The starting design is a 92-residue minibinder modelled against a DUF3467 domain-containing protein from Acidobacteriota.

Target sequence, which may be one domain of the protein: MTERQIKITVPENISLGTYANFASIVHNFAEFVLDFGRIVPGRDDVQVVARLVMTPVHAKQLLRALSENIAIYEHNFGEIPQGPNVPSEPAM

Starting binder: GAEVKIRRENGIMTLTALYDGEVLFTLIFEEEDVEEDASDDEQSESDEEKEELLKNGEIVVDAVDDNGDRYRVIIKAESKNTIIVTLRELPQ

This is the structural model for those sequences.
Amino acid sequence: MTERQIKITVPENISLGTYANFASIVHNFAEFVLDFGRIVPGRDDVQVVARLVMTPVHAKQLLRALSENIAIYEHNFGEIPQGPNVPSEPAM
Amino acid sequence: GAEVKIRRENGIMTLTALYDGEVLFTLIFEEEDVEEDASDDEQSESDEEKEELLKNGEIVVDAVDDNGDRYRVIIKAESKNTIIVTLRELPQ
Repeated sequence: MTERQIKITVPENISLGTYANFASIVHNFAEFVLDFGRIVPGRDDVQVVARLVMTPVHAKQLLRALSENIAIYEHNFGEIPQGPNVPSEPAM
Repeated sequence: GAEVKIRRENGIMTLTALYDGEVLFTLIFEEEDVEEDASDDEQSESDEEKEELLKNGEIVVDAVDDNGDRYRVIIKAESKNTIIVTLRELPQ
């Protein structure tokens, strides 16, 4: 019989969050590195605003959790479009 | 109403809290082998305790993970930027 408590605090300096419209993912045997950044119209570079490093096991569970969250989102609000290139027909 | 789904896989717990079908949050964290909090209180009881927590702005939900283990999950907003999630394993 065990009890466990998890306290989640979002510090004030990050509570508003940071918009990210770019992601770069690389890995080696020991870790995944996820870089999130921002592309601003009219600029030709990407500024990385956050770098997260995690184990392969954590990365795999993050993928599953995000996929599940997206499925719930689509159930409630409708299918998310697949972006500019519609997958039902190649549109290059 | 409130619902909690728990998956336990590869040493990682994934907890999704929902309200009326919408995700409040998903947490991903390492499960621990054995943890004995000497803190306690023999509270595993009751409807009256459950109601008291609800009156204080807390959510109490029982959940079963993928392995059939049962939990009482208590979600409490401690402050504007802090949430405490308590998992209490229930006997089965």

Every structure and binding outcome here is a computational estimate, and none has been measured. Residues belong to the binder unless marked as the target's.

The binder sits on two surfaces. Its sixth strand pairs with the target's N-terminal strand, with I83, V85, L87 and E89 making backbone hydrogen bonds to target I8, I6, R4 and T2. Alongside, E78 and R88 form salt bridges with target K7 and E3. Its first three strands meet the target's helical surface, where I12, I28 and V23 pack while R7 and E9 pair with target E68 and R64. Each candidate is made from the parent, the best design so far, and compared with it.

The first candidate is E9R/E78V/L87F/L90N. E9 and E78 form their salt bridges, L87 pairs with target R4, and loop residue L90 has no stable contact. The edits shift predicted binding unfavorably and are dropped. F87 adds packing on target R4 and I6, but V78 loses target K7 and R9 puts a positive charge beside target R64. The electrostatic cost probably outweighs the packing.

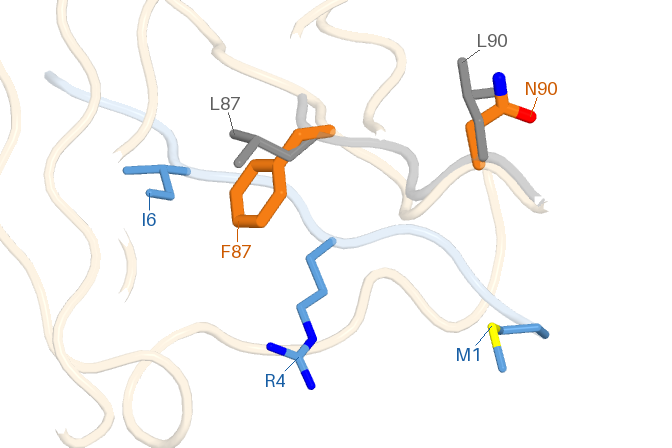
L87F and L90N, with old side chains gray, new ones orange, and target M1, R4 and I6 blue. Only one of the repeated predictions is pictured each time, with dashes for its possible hydrogen bonds; the discussion ignores those that don't recur across predictions.

I12L/V23D edits the strands facing the helices, where I12 rests on target V57, H58 and Q61, and V23 on target N69 and I72. Estimated affinity is lower than the parent's. L12 keeps the same partners, whereas D23 hydrogen-bonds to target N69, T26 loses that bond, and the packing on target I72 disappears. A carboxylate likely suits this partly hydrophobic patch poorly.

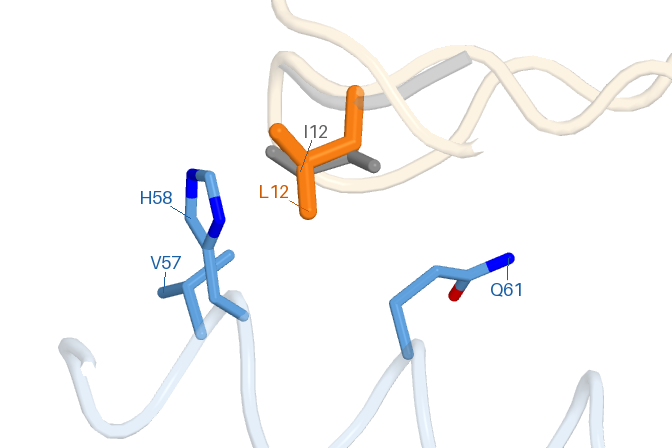
I12L beside target V57, H58 and Q61.

E9D/E35L/I84Q/L90R alters the partner of target R64, a sixth-strand isoleucine lying on target Q5 and K7, and two unengaged loop residues. Predicted binding drops. D9 retains the salt bridge and new contacts appear elsewhere, but Q84 packs only on target K7, and T86 loses its hydrogen bond to target Q5. A looser fit along the paired strands may be responsible.

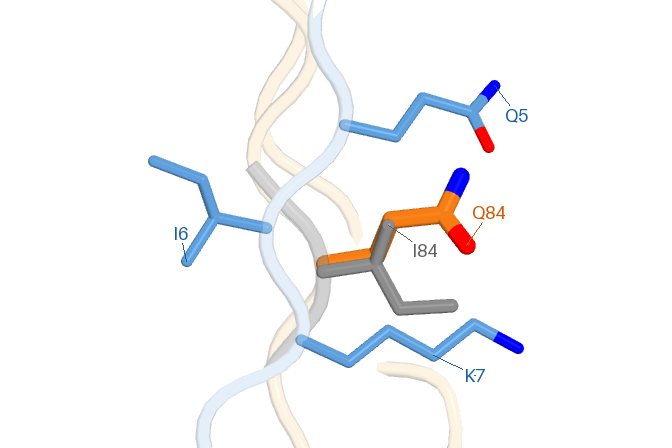
I84Q with target Q5, I6 and K7.

Next is N10D/E78Q/T86A/L87R. Loop residue N10 grazes target V57, E78 pairs with target K7, T86 contacts target E3 and Q5, and L87 bonds to the backbone of target R4. The candidate is predicted to be a far worse binder than the parent. It cannot be placed reliably on the target, so disrupted strand pairing is only a guess at the cause.

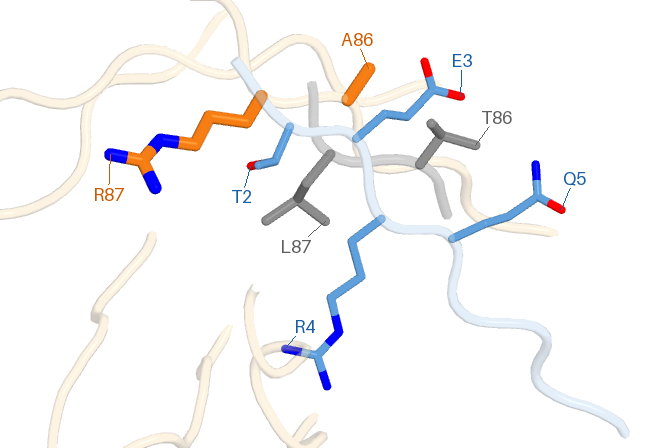
T86A and L87R laid onto the parent's pose, with target T2, E3, R4 and Q5.

In E22Q/D37V/A38P/S39P, third-strand E22 only brushes target N76 and F77, and the other three are loop residues without lasting contacts. With these edits, affinity is expected to rise, and the candidate becomes the parent. V37 makes a backbone hydrogen bond to target E3, and P39 packs against target M1 and E3. Nearby, E31 gains a salt bridge to target R4 and V34 reaches target I6. The prolines may stiffen the loop, while removing an aspartate may ease its approach to the acidic target E3.

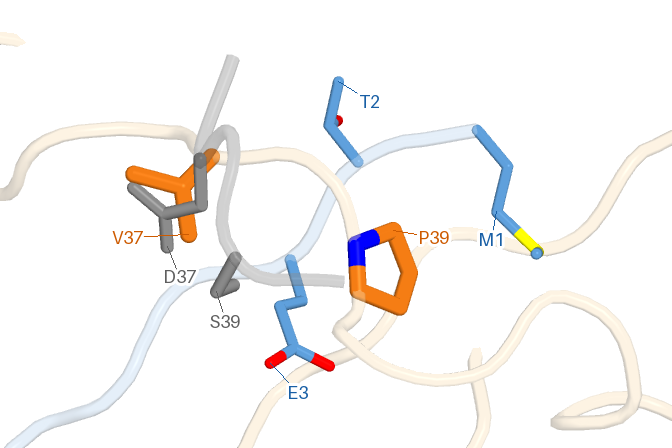
D37V and S39P near target M1, T2 and E3.

E78F/T82Q/I84Y/R88H changes the fifth and sixth strands. E78, T82 and I84 all contact target K7, while R88 lies on target M1 and pairs with target E3. Modelled binding shifts unfavorably. F78 finds no partner, Q82 loses the hydrogen bond to target T9, and Y84 loses target Q5. H88 hydrogen-bonds to target E3, but the salt bridges from positions 78 and 88 are gone, a plausible cost.

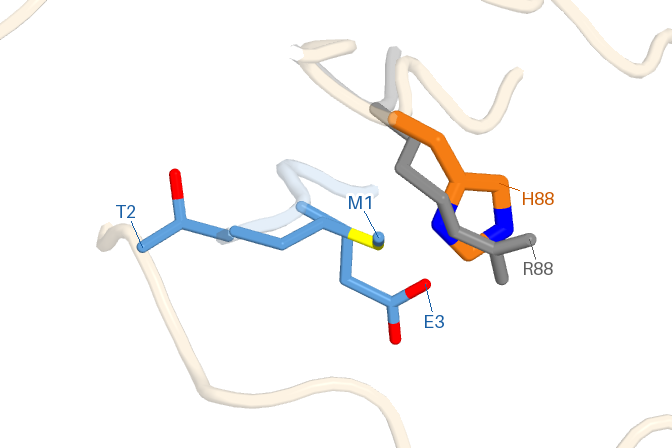
R88H beside target M1, T2 and E3.

Consider R7K/L18F/E30Y/E45H. In the sheet, R7 packs along target R64 and pairs with target E68, L18 touches target I72, and E30 is unengaged; loop residue E45 rests on target M1. Estimated affinity is below the parent's. K7 keeps the salt bridge, F18 keeps its partner, and Y30 hydrogen-bonds to target T55. The packing lost at positions 7 and 45 may outweigh that new bond.

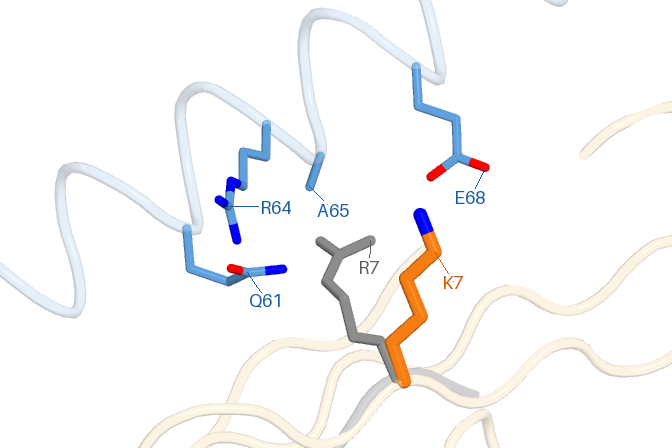
R7K with target Q61, R64, A65 and E68.

Q22E/I28L/E36F/V37D includes two reversions. Q22 skims target N76 and F77, and third-strand I28 nestles among target H58, Q61, L62 and A65. In the loop, E36 hydrogen-bonds to target T2 and forms a salt bridge with target R4, while V37 pairs with target E3. Predicted binding drops sharply. L28 loses target A65, F36 offers only packing, and D37 loses the backbone bond. Weaker anchoring of the loop is a likely contributor.

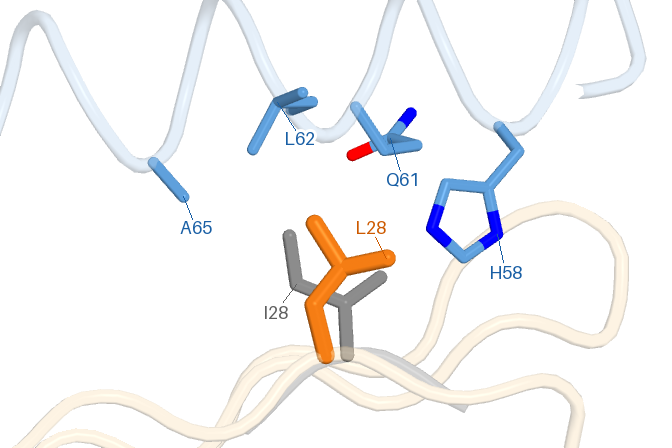
I28L among target H58, Q61, L62 and A65.

V34A/E36V/E45M/I83L involves loop residues that together contact target M1, T2, R4 and I6, plus I83, which pairs with and packs against target I8. The candidate is computed to bind far worse than the parent. No dependable bound arrangement emerges, so contacts cannot explain the result, although shrinking V34 and removing the charge of E36 could loosen the loop.

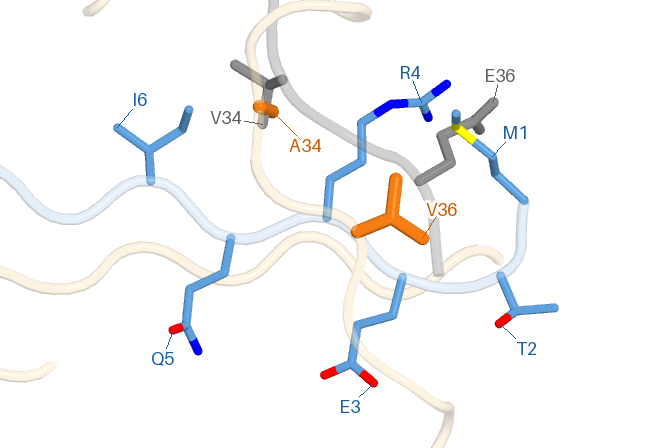
E36V and V34A with target residues M1 through I6.

In M13F/E36F/P39S/R70K, strand residue M13 grazes target R4, E36 holds target T2 and R4, P39 lies on target M1 and E3, and strand residue R70 has no partner. Affinity is expected to fall. F13 now packs against target R4, and S39 keeps its packing while bonding to the backbone of target M1. F36, however, retains only packing on target T2, again suggesting that the glutamate's polar contacts matter.

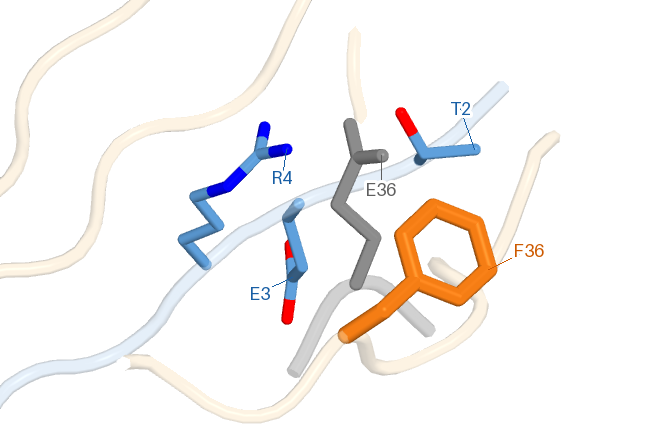
E36F beside target T2, E3 and R4.

E30D/K50E/K55T changes a third-strand residue and two in the binder's helix, none in steady contact with the target. The edits leave predicted binding about where it was, so the parent stays. D30 packs against and hydrogen-bonds to target H58, while E45 loses target M1. The gain and loss may cancel, or both may be minor.

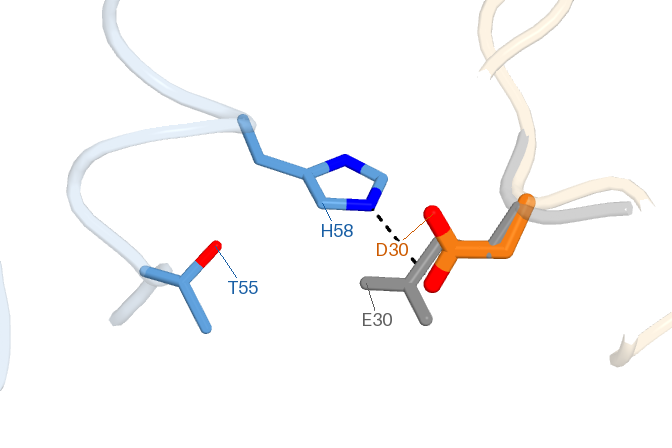
E30D near target T55 and H58.

For I28V/E31I/L87I/L90F, the parent has I28 on the helical surface, loop residue E31 in a salt bridge with target R4, L87 paired with that same arginine, and L90 brushing target M1. Estimated affinity is close to the parent's, and the edits are not kept. V28 loses target L62 and A65, I31 trades its salt bridge for a backbone hydrogen bond, I87 preserves the strand pairing, and F90 packs against target M1. The new contacts may offset the lost ones.

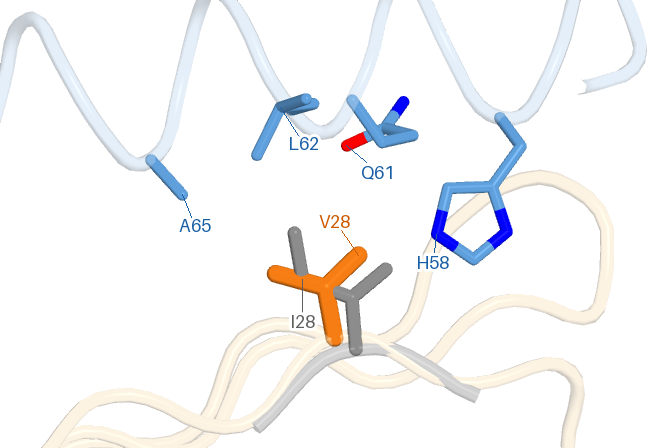
I28V with target H58, Q61, L62 and A65.

V34L/N67Q edits two loop residues. V34 packs against target R4 and I6 and makes a backbone hydrogen bond to the former, while N67 has no stable contact. Predicted binding rises, making this the new parent. L34 spans target R4, Q5 and I6, and hydrogen bonds form from E9 to target Q61 and from E30 to target H58, although E31 loses its salt bridge. Because Q67 remains unengaged, leucine's longer reach is the likelier explanation, but the edits are not tested separately.

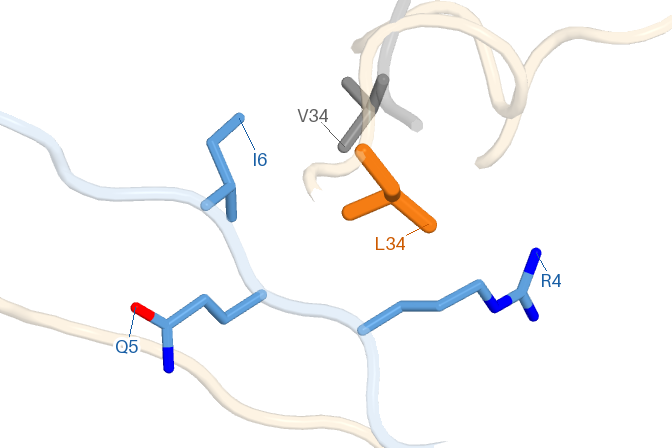
V34L beside target R4, Q5 and I6.

In E30D/I83F/E89D, E30 hydrogen-bonds to target H58, I83 has only its backbone pairing with target I8, and E89, further along the sixth strand, skims target M1 and T2. The candidate is predicted to be a better binder and replaces the parent. D30 keeps its bond, F83 adds packing on target I8, and D89 forms a salt bridge with target R4. Either addition could help, one by covering hydrophobic surface and the other by pairing a charge.

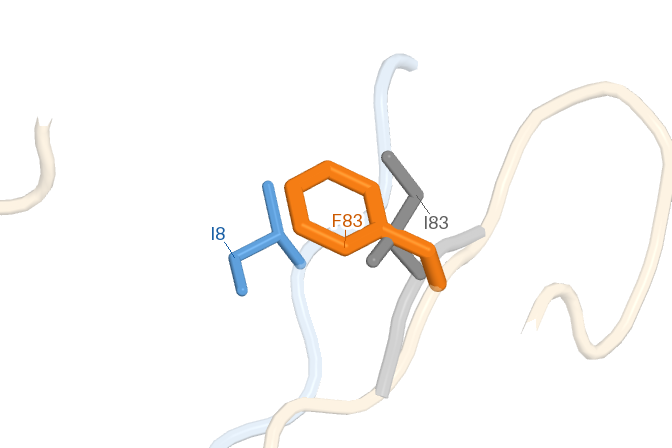
I83F next to target I8.

P39D/L87A replaces a loop proline that now only grazes target M1 and the leucine paired with target R4. Modelled binding shifts very unfavorably. D39 brings a negative charge against target E3, and L34 loses target Q5. A87 keeps the backbone bond, but alanine favors strands less than leucine and fills less space. Repulsion and a less stable strand may both contribute.

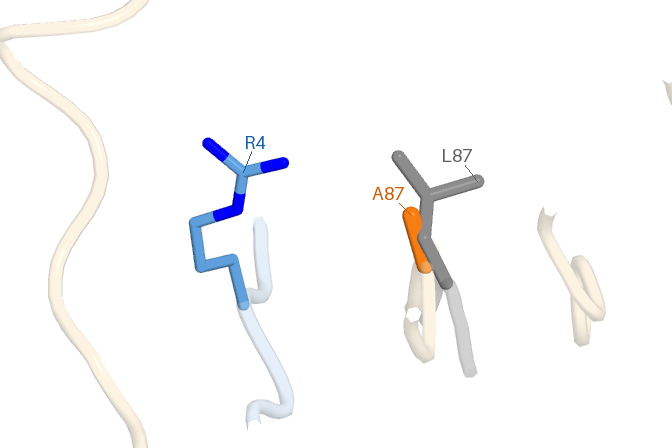
L87A with target R4.

E35D/R88Y changes a loop residue whose backbone pairs with target Q5 and the arginine contacting target M1 and E3. Estimated affinity is far below the parent's. D35 keeps its backbone bond, but Y88 only packs against target E3, giving up the salt bridge and target M1, and L34 loses target Q5. As with R88H, the result suggests that a long, positive side chain suits position 88.

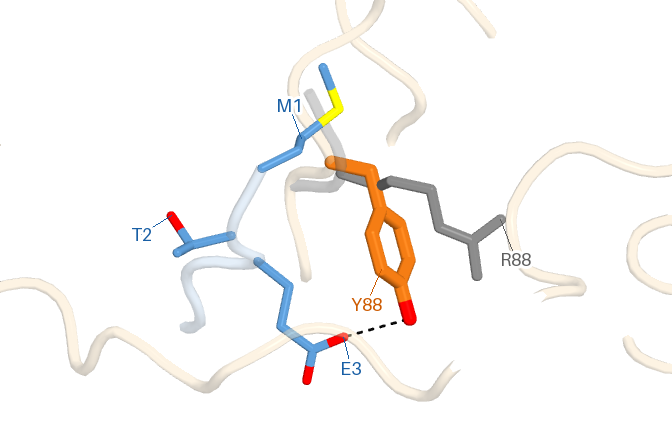
R88Y near target M1, T2 and E3.

In V23H/E35M/D40K/E78Q, V23 rests on target N69 and I72, E35 pairs with target Q5, loop residue D40 sits near the like-charged target E3, and E78 bridges to target K7. Predicted binding drops. H23 keeps its packing and adds a hydrogen bond to target N69, M35 keeps the backbone pairing, and K40 has no steady contact. Q78 merely grazes target K7, making the lost salt bridge the clearest suspect.

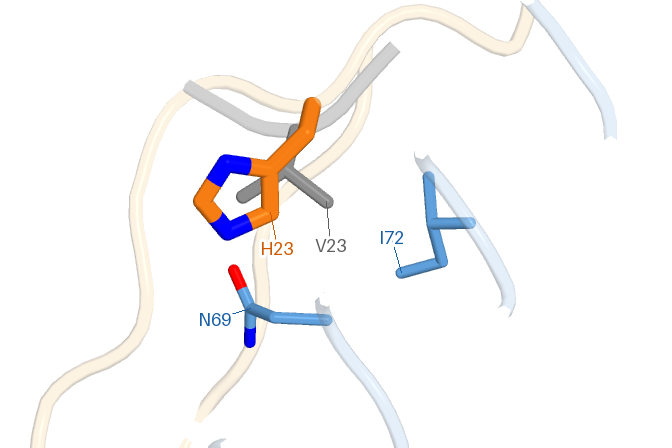
V23H beside target N69 and I72.

With K5R/F29Y/L34Q/E36D, first-strand K5 starts unengaged, third-strand F29 lies on target I6, L34 covers target R4 through I6, and E36 lightly touches target E3 and R4. The candidate is predicted to bind worse than the parent. Y29 and D36 keep similar contacts and R5 just reaches target I72, but Q34 retains only target R4. Lost hydrophobic packing probably outweighs a new salt bridge between K80 and target E12.

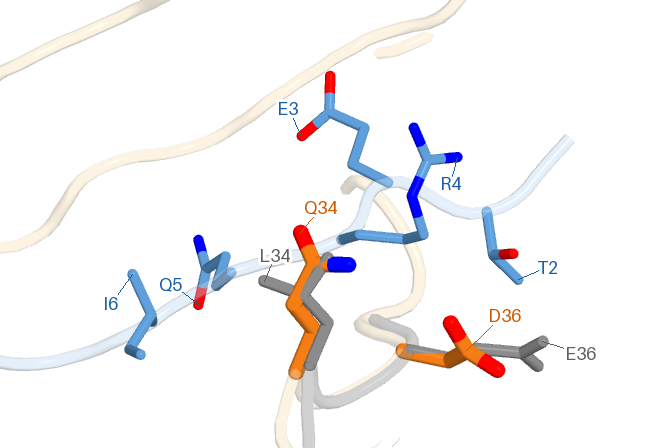
L34Q and E36D with target residues T2 through I6.

The best design overall carries E22Q/E30D/V34L/D37V/A38P/S39P/N67Q/I83F/E89D. It is predicted to bind far better than the starting design, and its interface is modelled with confidence.

Final binder: GAEVKIRRENGIMTLTALYDGQVLFTLIFDEEDLEEVPPDDEQSESDEEKEELLKNGEIVVDAVDDQGDRYRVIIKAESKNTFIVTLRDLPQ

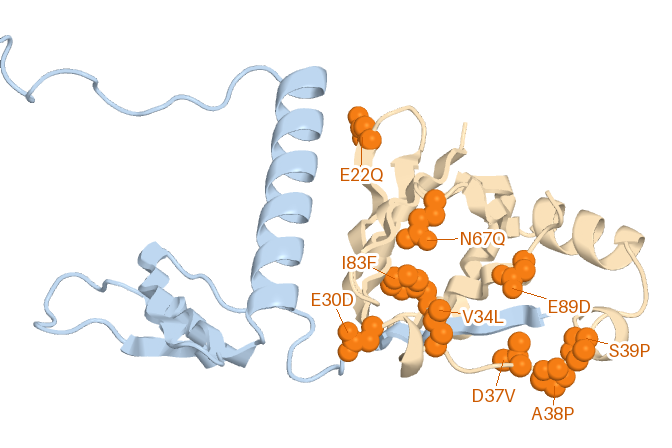
The whole final complex, with the target pale blue, the binder pale orange, and side chains that differ from the start as orange spheres.

The predictions favor a binder that holds the target's N-terminal strand with both a strand and a loop. Positions 81, 83, 85 and 87 supply backbone pairing, as do loop positions 35 and 37. Around that framework, the favored side chains are hydrophobic: leucine at 34 over target R4 through I6, valine at 37, phenylalanine at 83 against target I8, and leucine or isoleucine at 87, with prolines at 38 and 39. The strand's charges are best met by their opposites, with E78 at target K7, R88 at target E3, and an acid at target R4, supplied by E31 and E36 in an earlier parent and by D89 in the final design.

On the helical surface, the models favor keeping aliphatic side chains at 12, 23 and 28, R7 and E9 opposite target E68 and R64, and a hydrogen-bonding acid at 30 for target H58. They disfavor acids at 37 or 39 near target E3, a positive charge at 9, small or polar residues at 34 or 87, and giving up the salt bridges at 78 and 88. Because every candidate combines edits, these preferences are inferences, firmest where different substitutions at one position point the same way.